Nanobody variants against a DUF1795 domain-containing protein

The target is a DUF1795 domain-containing protein from Bacillaceae.

Target sequence: MLDEVDRTNFNVLVESLPEEMTLDEYISLATSNTGFEYLSNENYTVDGQEWNEVVSLNHQEGTKLNQRTFMIGTDVYIFSYASLPENYDKHIEVFESITDSVAIQ

Starting nanobody, numbered sequentially along the chain: QVQLQESGGGLVQAGGSLRLSCAASGHTSSIPAIGWFRQAPGKEREFVGAIMWRGGSTSYADSVKDRFTISRDNAKNTVYLEMNNLKPEDTAVYYCAADRFSLGLLDVPGQYDYWGQGTQVTVSS

Predicted starting complex, target first:
């Protein structure tokens, strides 16, 4: 019964776009129709690579998400952390450490 | 614009198998992913699984993992949902959907711009 409470997960996906677009254009389009509540949306740089971070609440599933994204050409690399809101702080630093350590090349 | 048409639904006994097809037509060169959803009477549309157009990686809902398989035939612009060991709770209308921009949220219906009309799957005991 209580073992199903921690729904924390992390995944990585690559989406290949049919045409070039900027990271800002992609994020704007991808976040515009989700029904989520967006708490923050910020670009940042790691080792010369531009990333975006969005933090959101998915009210339908009752989850809080952190998604960190960068693009190389038409390939979009999306790192997603999802948890119950009360569990968000438990593992978020691992997610941040992993994504901050991604080597591009 | 993209058009999607599901087929292959029907009545099947519990423990049986069905393969659903999702045929895509129109401007299909820009589809990054195809997702499968289902909706039982009185319930909200539920994610079943998805396949990325490039690379062919798949994702599944926990309730169908190890029983359902998604595959793609690039030459036919068709995605398949192979359902095995079907249970009465799998009874639903099954929809395929095409994503344009997902931010990796393959299980969020709002990320899908194009939807098929659905095909009924009924699993009897």
């Amino acid at each position: 019964m209580l073992d199903e409470v921690d729904r924390t997960n992390f995944n990585v996906l690559v989406e290949s776009l049919p045409e070039e677009m900027t990271l800002d254009e992609y994020i704007s389009l991808a976040t515009s129709n989700t029904g989520f509540e967006y708490l923050s949306n910020e670009n940042y740089t790691v080792d010369g690579q531009e990333w975006n971070e969005v933090v959101s609440l998915n009210h339908q599933e009752g989850t809080k998400l952190n998604q960190r994204t960068f693009m190389i050409g038409t390939d979009v690399y999306i790192f997603s952390y999802a948890s119950l809101p009360e569990n968000y702080d438990k593992h978020i630093e691992v997610f941040e450490s992993i994504t901050d350590s991604v080597a591009i090349q | 614009q993209v058009q999607l048409q599901e087929s292959g639904g029907g009545l099947v006994q519990a423990g049986g198998s069905l393969r659903l097809s999702c045929a895509a037509s129109g401007h299909t060169s820009s589809i990054p992913a195809i997702g499968w959803f289902r909706q039982a009477p009185g319930k909200e549309r539920e994610f079943v699984g998805a396949i990325m157009w490039r690379g062919g990686s798949t994702s599944y809902a926990d309730s169908v993992k190890d029983r359902f398989t998604i595959s793609r035939d690039n030459a036919k612009n068709t995605v398949y949902l192979e359902m095995n060991n079907l249970k009465p709770e799998d009874t639903a209308v099954y929809y395929c959907a095409a994503d344009r921009f997902s931010l990796g949220l393959l299980d969020v219906p709002g990320q899908y711009d194009y939807w098929g009309q659905g095909t009924q799957v009924t699993v009897s005991s």

All structures and binding effects described here are computed, and none has been measured.

The first variant, S29F/P32S in CDR1, is predicted to bind much more tightly than the starting design. Pro32 lay against the target's Glu15, and serine keeps that contact while adding a hydrogen bond, a natural match for a carboxylate. Phe29, like the serine before it, only grazes target Pro18. Elsewhere, the binder's Arg54 gains a hydrogen bond to the backbone of target Ser16, and its Asp99 no longer sits close to the like charge of Glu15, though two leucine contacts are lost. A better polar environment around Glu15 may explain the gain, but neither edit can be credited alone. This variant becomes the current lead.

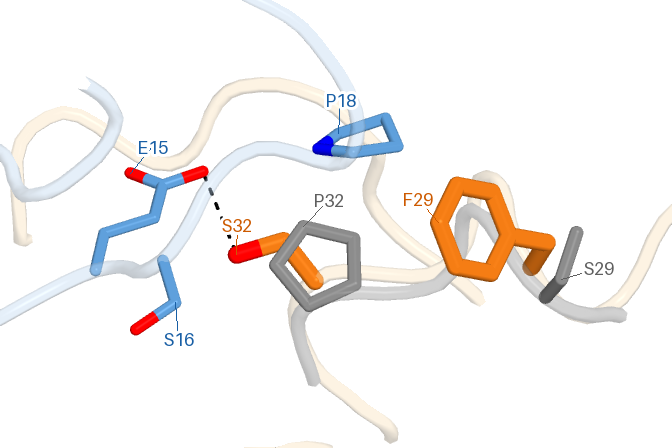
S29F and P32S with target Glu15, Ser16 and Pro18, showing old side chains in gray, new ones in orange and target residues in blue. Here and below, any dashes link polar atoms that lie close in one sampled model; a bond that most other predictions lack is treated as absent in the text.

With A33V/I34V, also in CDR1, predicted affinity increases. Neither position holds a steady contact with the target before or after. Binder Leu106 regains its packing on target Leu13, while binder Gln111 loses its packing on Thr34. The effect may be indirect, through how the valines support the binding loops. Both edits are carried forward in the current lead.

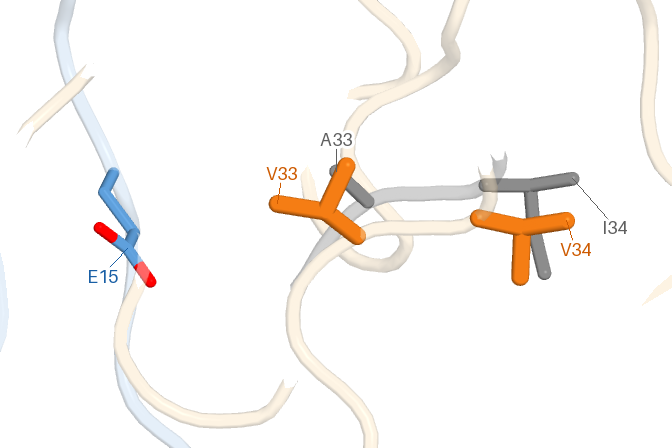
A33V and I34V, with target Glu15.

L103F/Q111Y, in CDR3, is predicted to be very harmful. Leu103 sits between Ala30 on the target's helix and Gln67 and Ile78 on its strands. Phenylalanine reaches more of the helix, but its backbone hydrogen bond shifts from target Tyr26 to Glu15. Tyr111 packs on target Thr34 and gives up the glutamine's hydrogen bond to the Ala30 backbone. The extra packing may not repay the disturbed polar contacts.

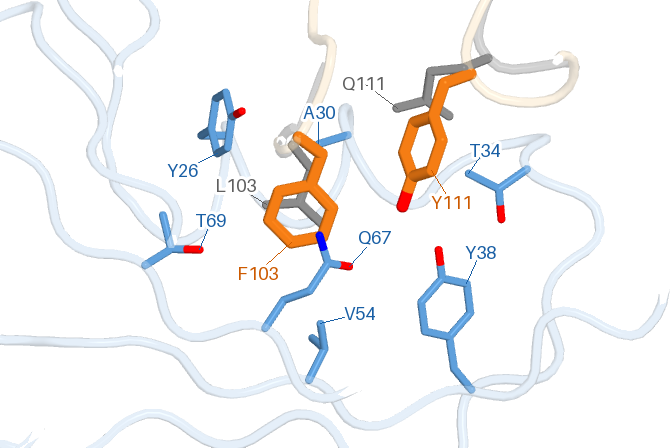
L103F and Q111Y among target residues including Tyr26, Ala30, Thr34 and Gln67.

The modelled interface deteriorates sharply with L105V/D113Q in CDR3. Valine still packs on target Phe36, as leucine did, and Gln113 loses only the aspartate's glancing contact with target Asn33. These small changes do not explain so large a drop.

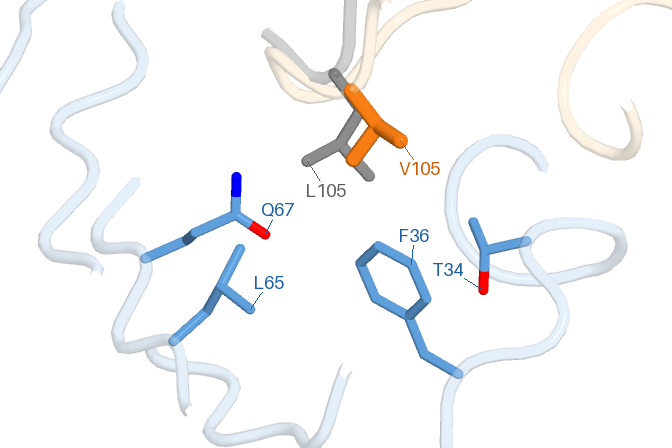
L105V with target Thr34, Phe36, Leu65 and Gln67.

R100P/G110I is predicted to bind far more weakly, and the complex cannot be modelled with confidence. In the current lead, Arg100 just brushes target Glu15 and Leu17, and Gly110 brushes Asn33. With so little contact to lose, the trouble may lie in the shape of CDR3, since proline and isoleucine both restrict the backbone more than the residues they replace.

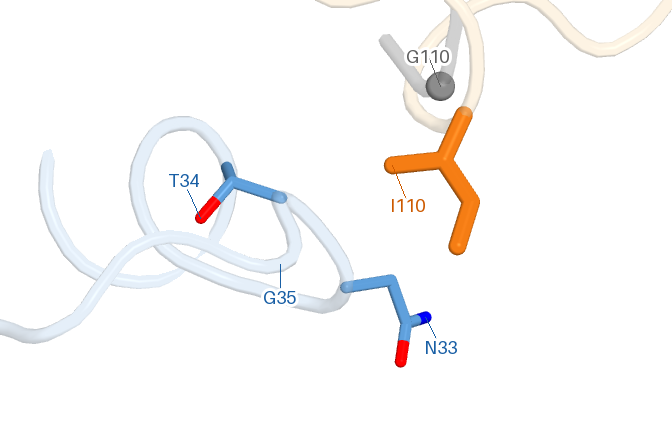
G110I with target Asn33, Thr34 and Gly35.

For F101V/G110P, predicted affinity decreases steeply, and no reliable pose emerges. The binder's Phe101 rests in a hydrophobic patch formed by target Met21, Tyr26, Leu29 and Ala30. Valine would cover much less of it, and proline would stiffen CDR3 at position 110. Either edit could be responsible.

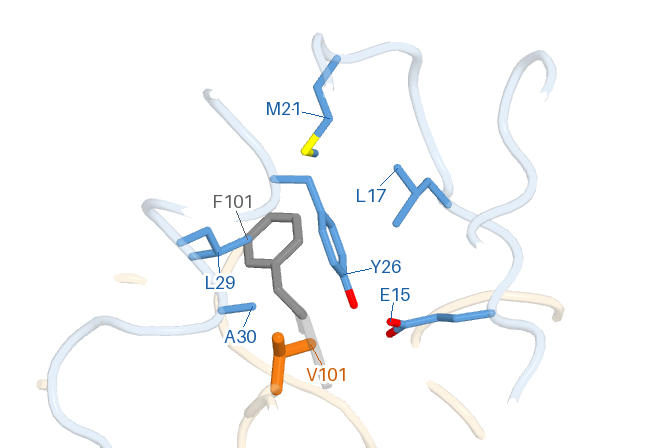
F101V with target residues including Met21, Tyr26, Leu29 and Ala30.

L103I/L105T is predicted to bind much more weakly, with the nanobody's placement left uncertain. Both edits put a beta-branched side chain in CDR3. That could disturb the backbone hydrogen bonds from position 103 to target Tyr26 and Gln67, and threonine is also a shorter, more polar partner for target Phe36.

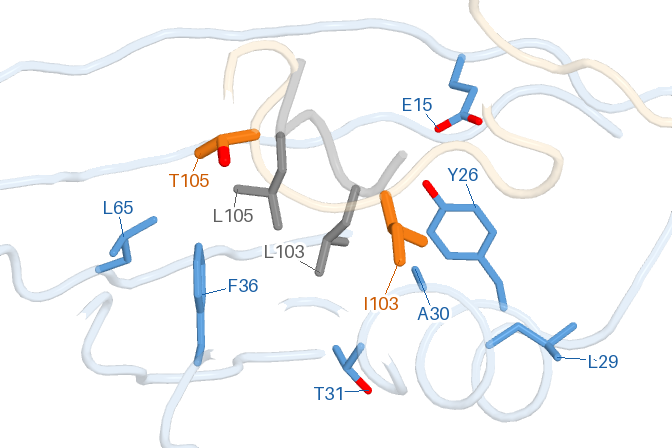
L103I and L105T laid onto the earlier design's pose, with target residues including Tyr26, Ala30 and Phe36.

L103F alone is predicted to be harmful, though less so than it was with Q111Y. Here the backbone keeps its hydrogen bonds to target Tyr26 and Gln67 and adds one to Glu15, while the ring extends the packing to Tyr26, Ile27, Thr31 and Val54. More contact is therefore no guarantee of a better fit, and the ring may crowd a site that suits leucine. The comparison also suggests that Q111Y carried a cost of its own.

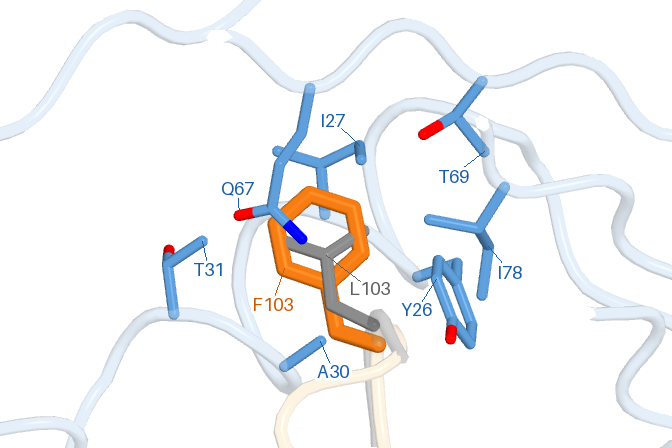
L103F among target residues including Tyr26, Ile27, Thr31, Gln67 and Ile78.

With R54N/L103P, the modelled interface deteriorates badly, and no dependable pose is found. Arg54, in CDR2, lies along target Ser16 and Pro18, and asparagine has less reach. Proline at 103 removes the backbone NH and leucine's projecting side chain from a position that both hydrogen-bonds and packs. Either loss could matter.

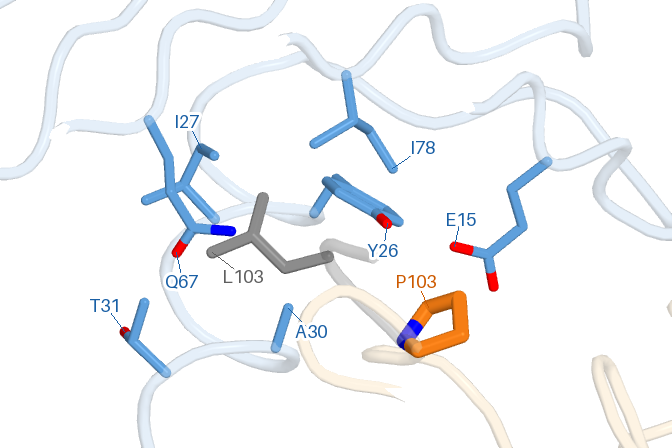
L103P laid onto the earlier design's pose, with target residues including Tyr26, Ala30, Gln67 and Ile78.

Predicted affinity decreases greatly with F101L, and the binding geometry is uncertain. Leucine is hydrophobic too, so that property alone seems insufficient here. The patch around target Met21 and Tyr26 probably needs the size and flat face of the phenyl ring.

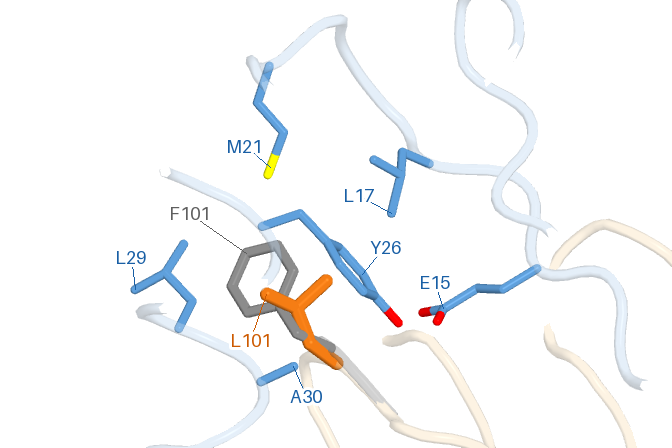
F101L with target residues including Leu17, Met21, Tyr26 and Leu29.

F101W is also predicted to be severely harmful, again without a trustworthy pose. Tryptophan keeps an aromatic face, but it is larger and carries a polar NH. With both smaller and larger replacements faring poorly, the target's patch appears closely matched to phenylalanine.

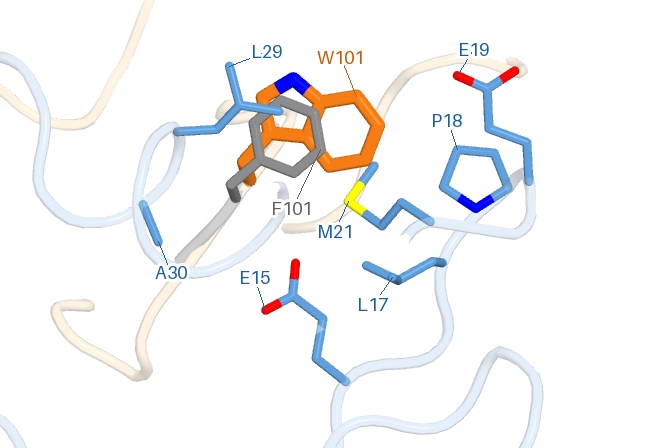
F101W with target residues including Leu17, Met21, Leu29 and Ala30.

R54T is predicted to bind more weakly. Threonine still touches target Ser16 but no longer reaches Pro18. New packing of binder Leu103 on Tyr26 and binder Gln111 on Thr34 does not compensate, which suggests that arginine's length is useful where the target's strand runs into a loop.

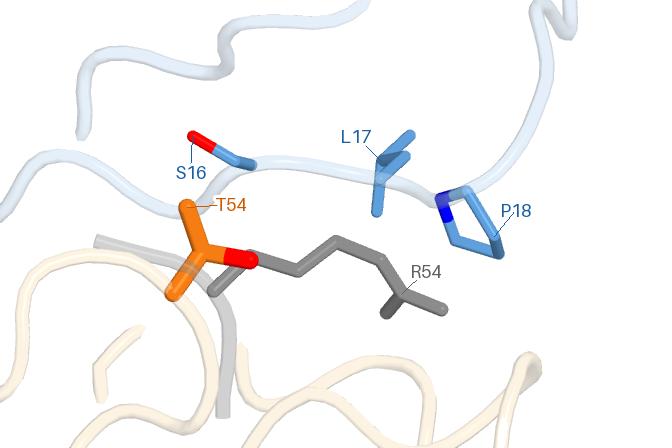
R54T with target Ser16, Leu17 and Pro18.

G104S is predicted to weaken binding greatly, leaving the pose in doubt. This CDR3 glycine makes only faint contact with target Leu13 and Ile78. There may be no room for even a small side chain against those strands, or the loop may need a backbone conformation that favors glycine.

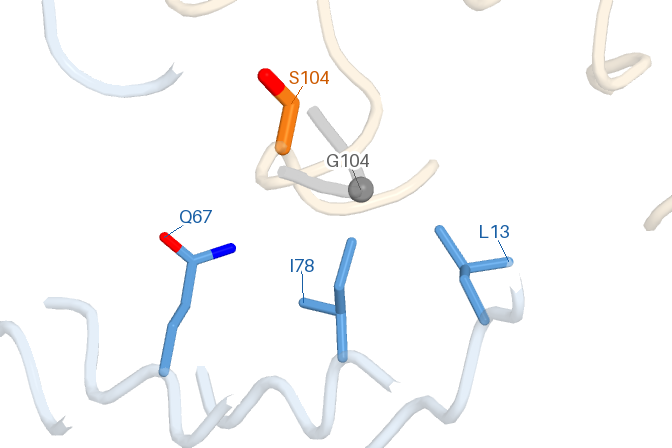
G104S with target Leu13, Gln67 and Ile78.

With R100Y, the modelled interface deteriorates markedly. The arginine hardly touched the target, whereas tyrosine packs on target Pro18 and Met21. Meanwhile, binder Leu103 trades its packing on Gln67 for Tyr26. The new ring might shift CDR3 slightly, but the contacts do not clearly account for the loss.

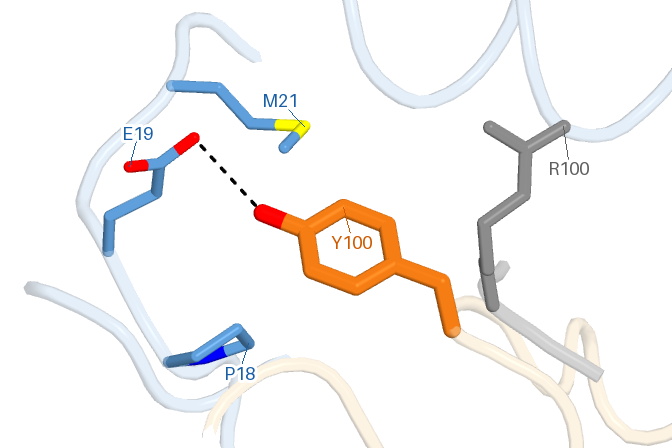
R100Y with target Pro18, Glu19 and Met21.

F29M/M52V is predicted to bind far more weakly. Position 29 still only skims target Pro18. In CDR2, Met52 spanned target Leu13 and Glu15, and the shorter valine reaches only Leu13. Reduced cover over that strand is a plausible cause, although a contribution from F29M cannot be excluded.

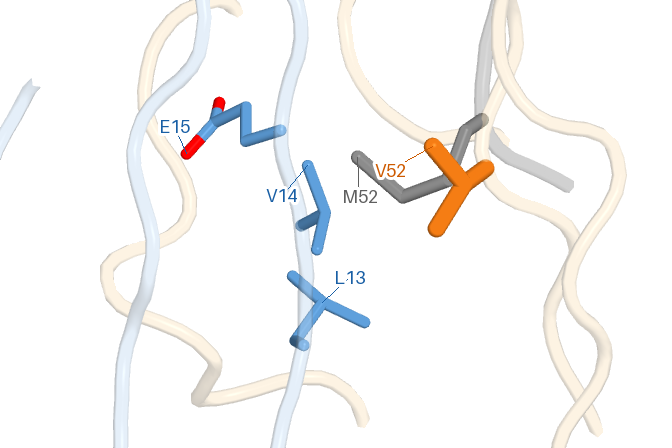
M52V with target Leu13, Val14 and Glu15.

For G104R/G110I, predicted affinity decreases drastically, and the model settles on no credible arrangement. Two CDR3 glycines give way to bulky side chains, one of them bringing a charge beside the hydrophobic Leu13 and Ile78 of the target. Since serine at 104 already fared badly, arginine there could be enough to explain the result.

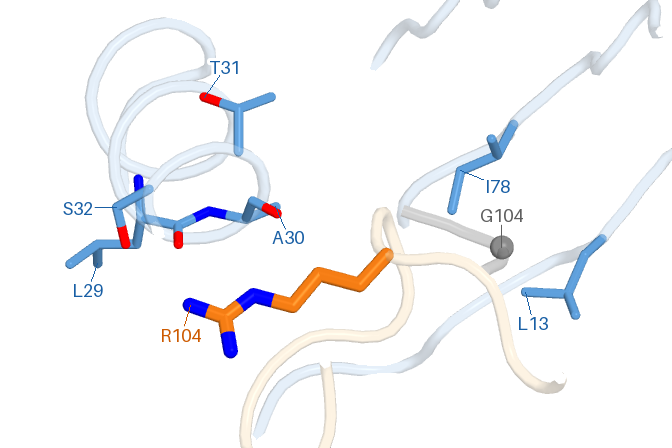
G104R laid onto the earlier design's pose, with target residues including Leu13, Ala30 and Ile78.

D99A, at the base of CDR3, is predicted to be helpful. Neither aspartate nor alanine makes a steady target contact here. Binder Leu103 now packs on target Tyr26 in place of Ala30, binder Leu105 picks up Gln67, and binder Ser32 loses its hydrogen bond to Glu15. Asp99 lay near target Glu15 in the starting design, so removing its charge may ease a lingering repulsion, though the loop may also simply settle better. The edit is kept.

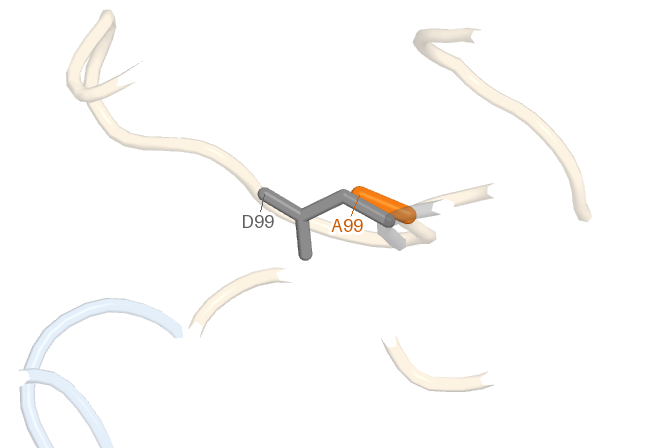
D99A, with no target residue close enough to be drawn.

The best design overall is S29F/P32S/A33V/I34V/D99A. It has a confidently modelled interface and is predicted to bind much more tightly than the starting nanobody.

Final sequence: QVQLQESGGGLVQAGGSLRLSCAASGHTFSISVVGWFRQAPGKEREFVGAIMWRGGSTSYADSVKDRFTISRDNAKNTVYLEMNNLKPEDTAVYYCAAARFSLGLLDVPGQYDYWGQGTQVTVSS

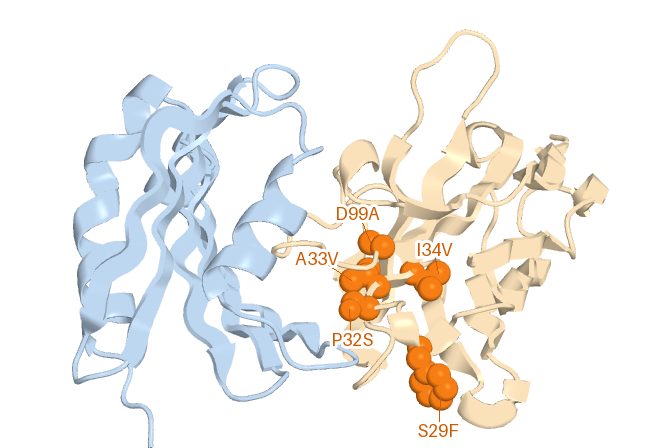
The whole final complex, with the target in pale blue, the binder in pale orange and the side chains that differ from the start as orange spheres.

The predictions favor a binder whose CDR3 fits closely between the target's helix and strands. They prefer phenylalanine at binder position 101, against target Leu17, Met21, Tyr26, Leu29 and Ala30, and leucine at 103, packing on Tyr26, Gln67 and Ile78 with its backbone free to form hydrogen bonds. Glycine is preferred at 104. The binder's Leu105, Leu106 and Val108 supply hydrophobic cover for target Phe36 and Leu13, and its Gln111 hydrogen-bonds to the Ala30 backbone.

Around target Glu15, the predictions favor small polar partners and no nearby negative charge: binder Ser102 hydrogen-bonds to it, Ser32 packs against it, and position 99 does better as alanine. The long side chains of binder Met52 and Arg54 appear to suit the stretch from target Leu13 to Pro18. The edits to avoid are those that resize Phe101 or Leu103, replace Gly104 or shorten Arg54, and probably those that stiffen CDR3 or shorten Met52. The gains came from CDR1 and the base of CDR3, while every variant that added an aromatic ring to CDR3 is predicted to bind more weakly.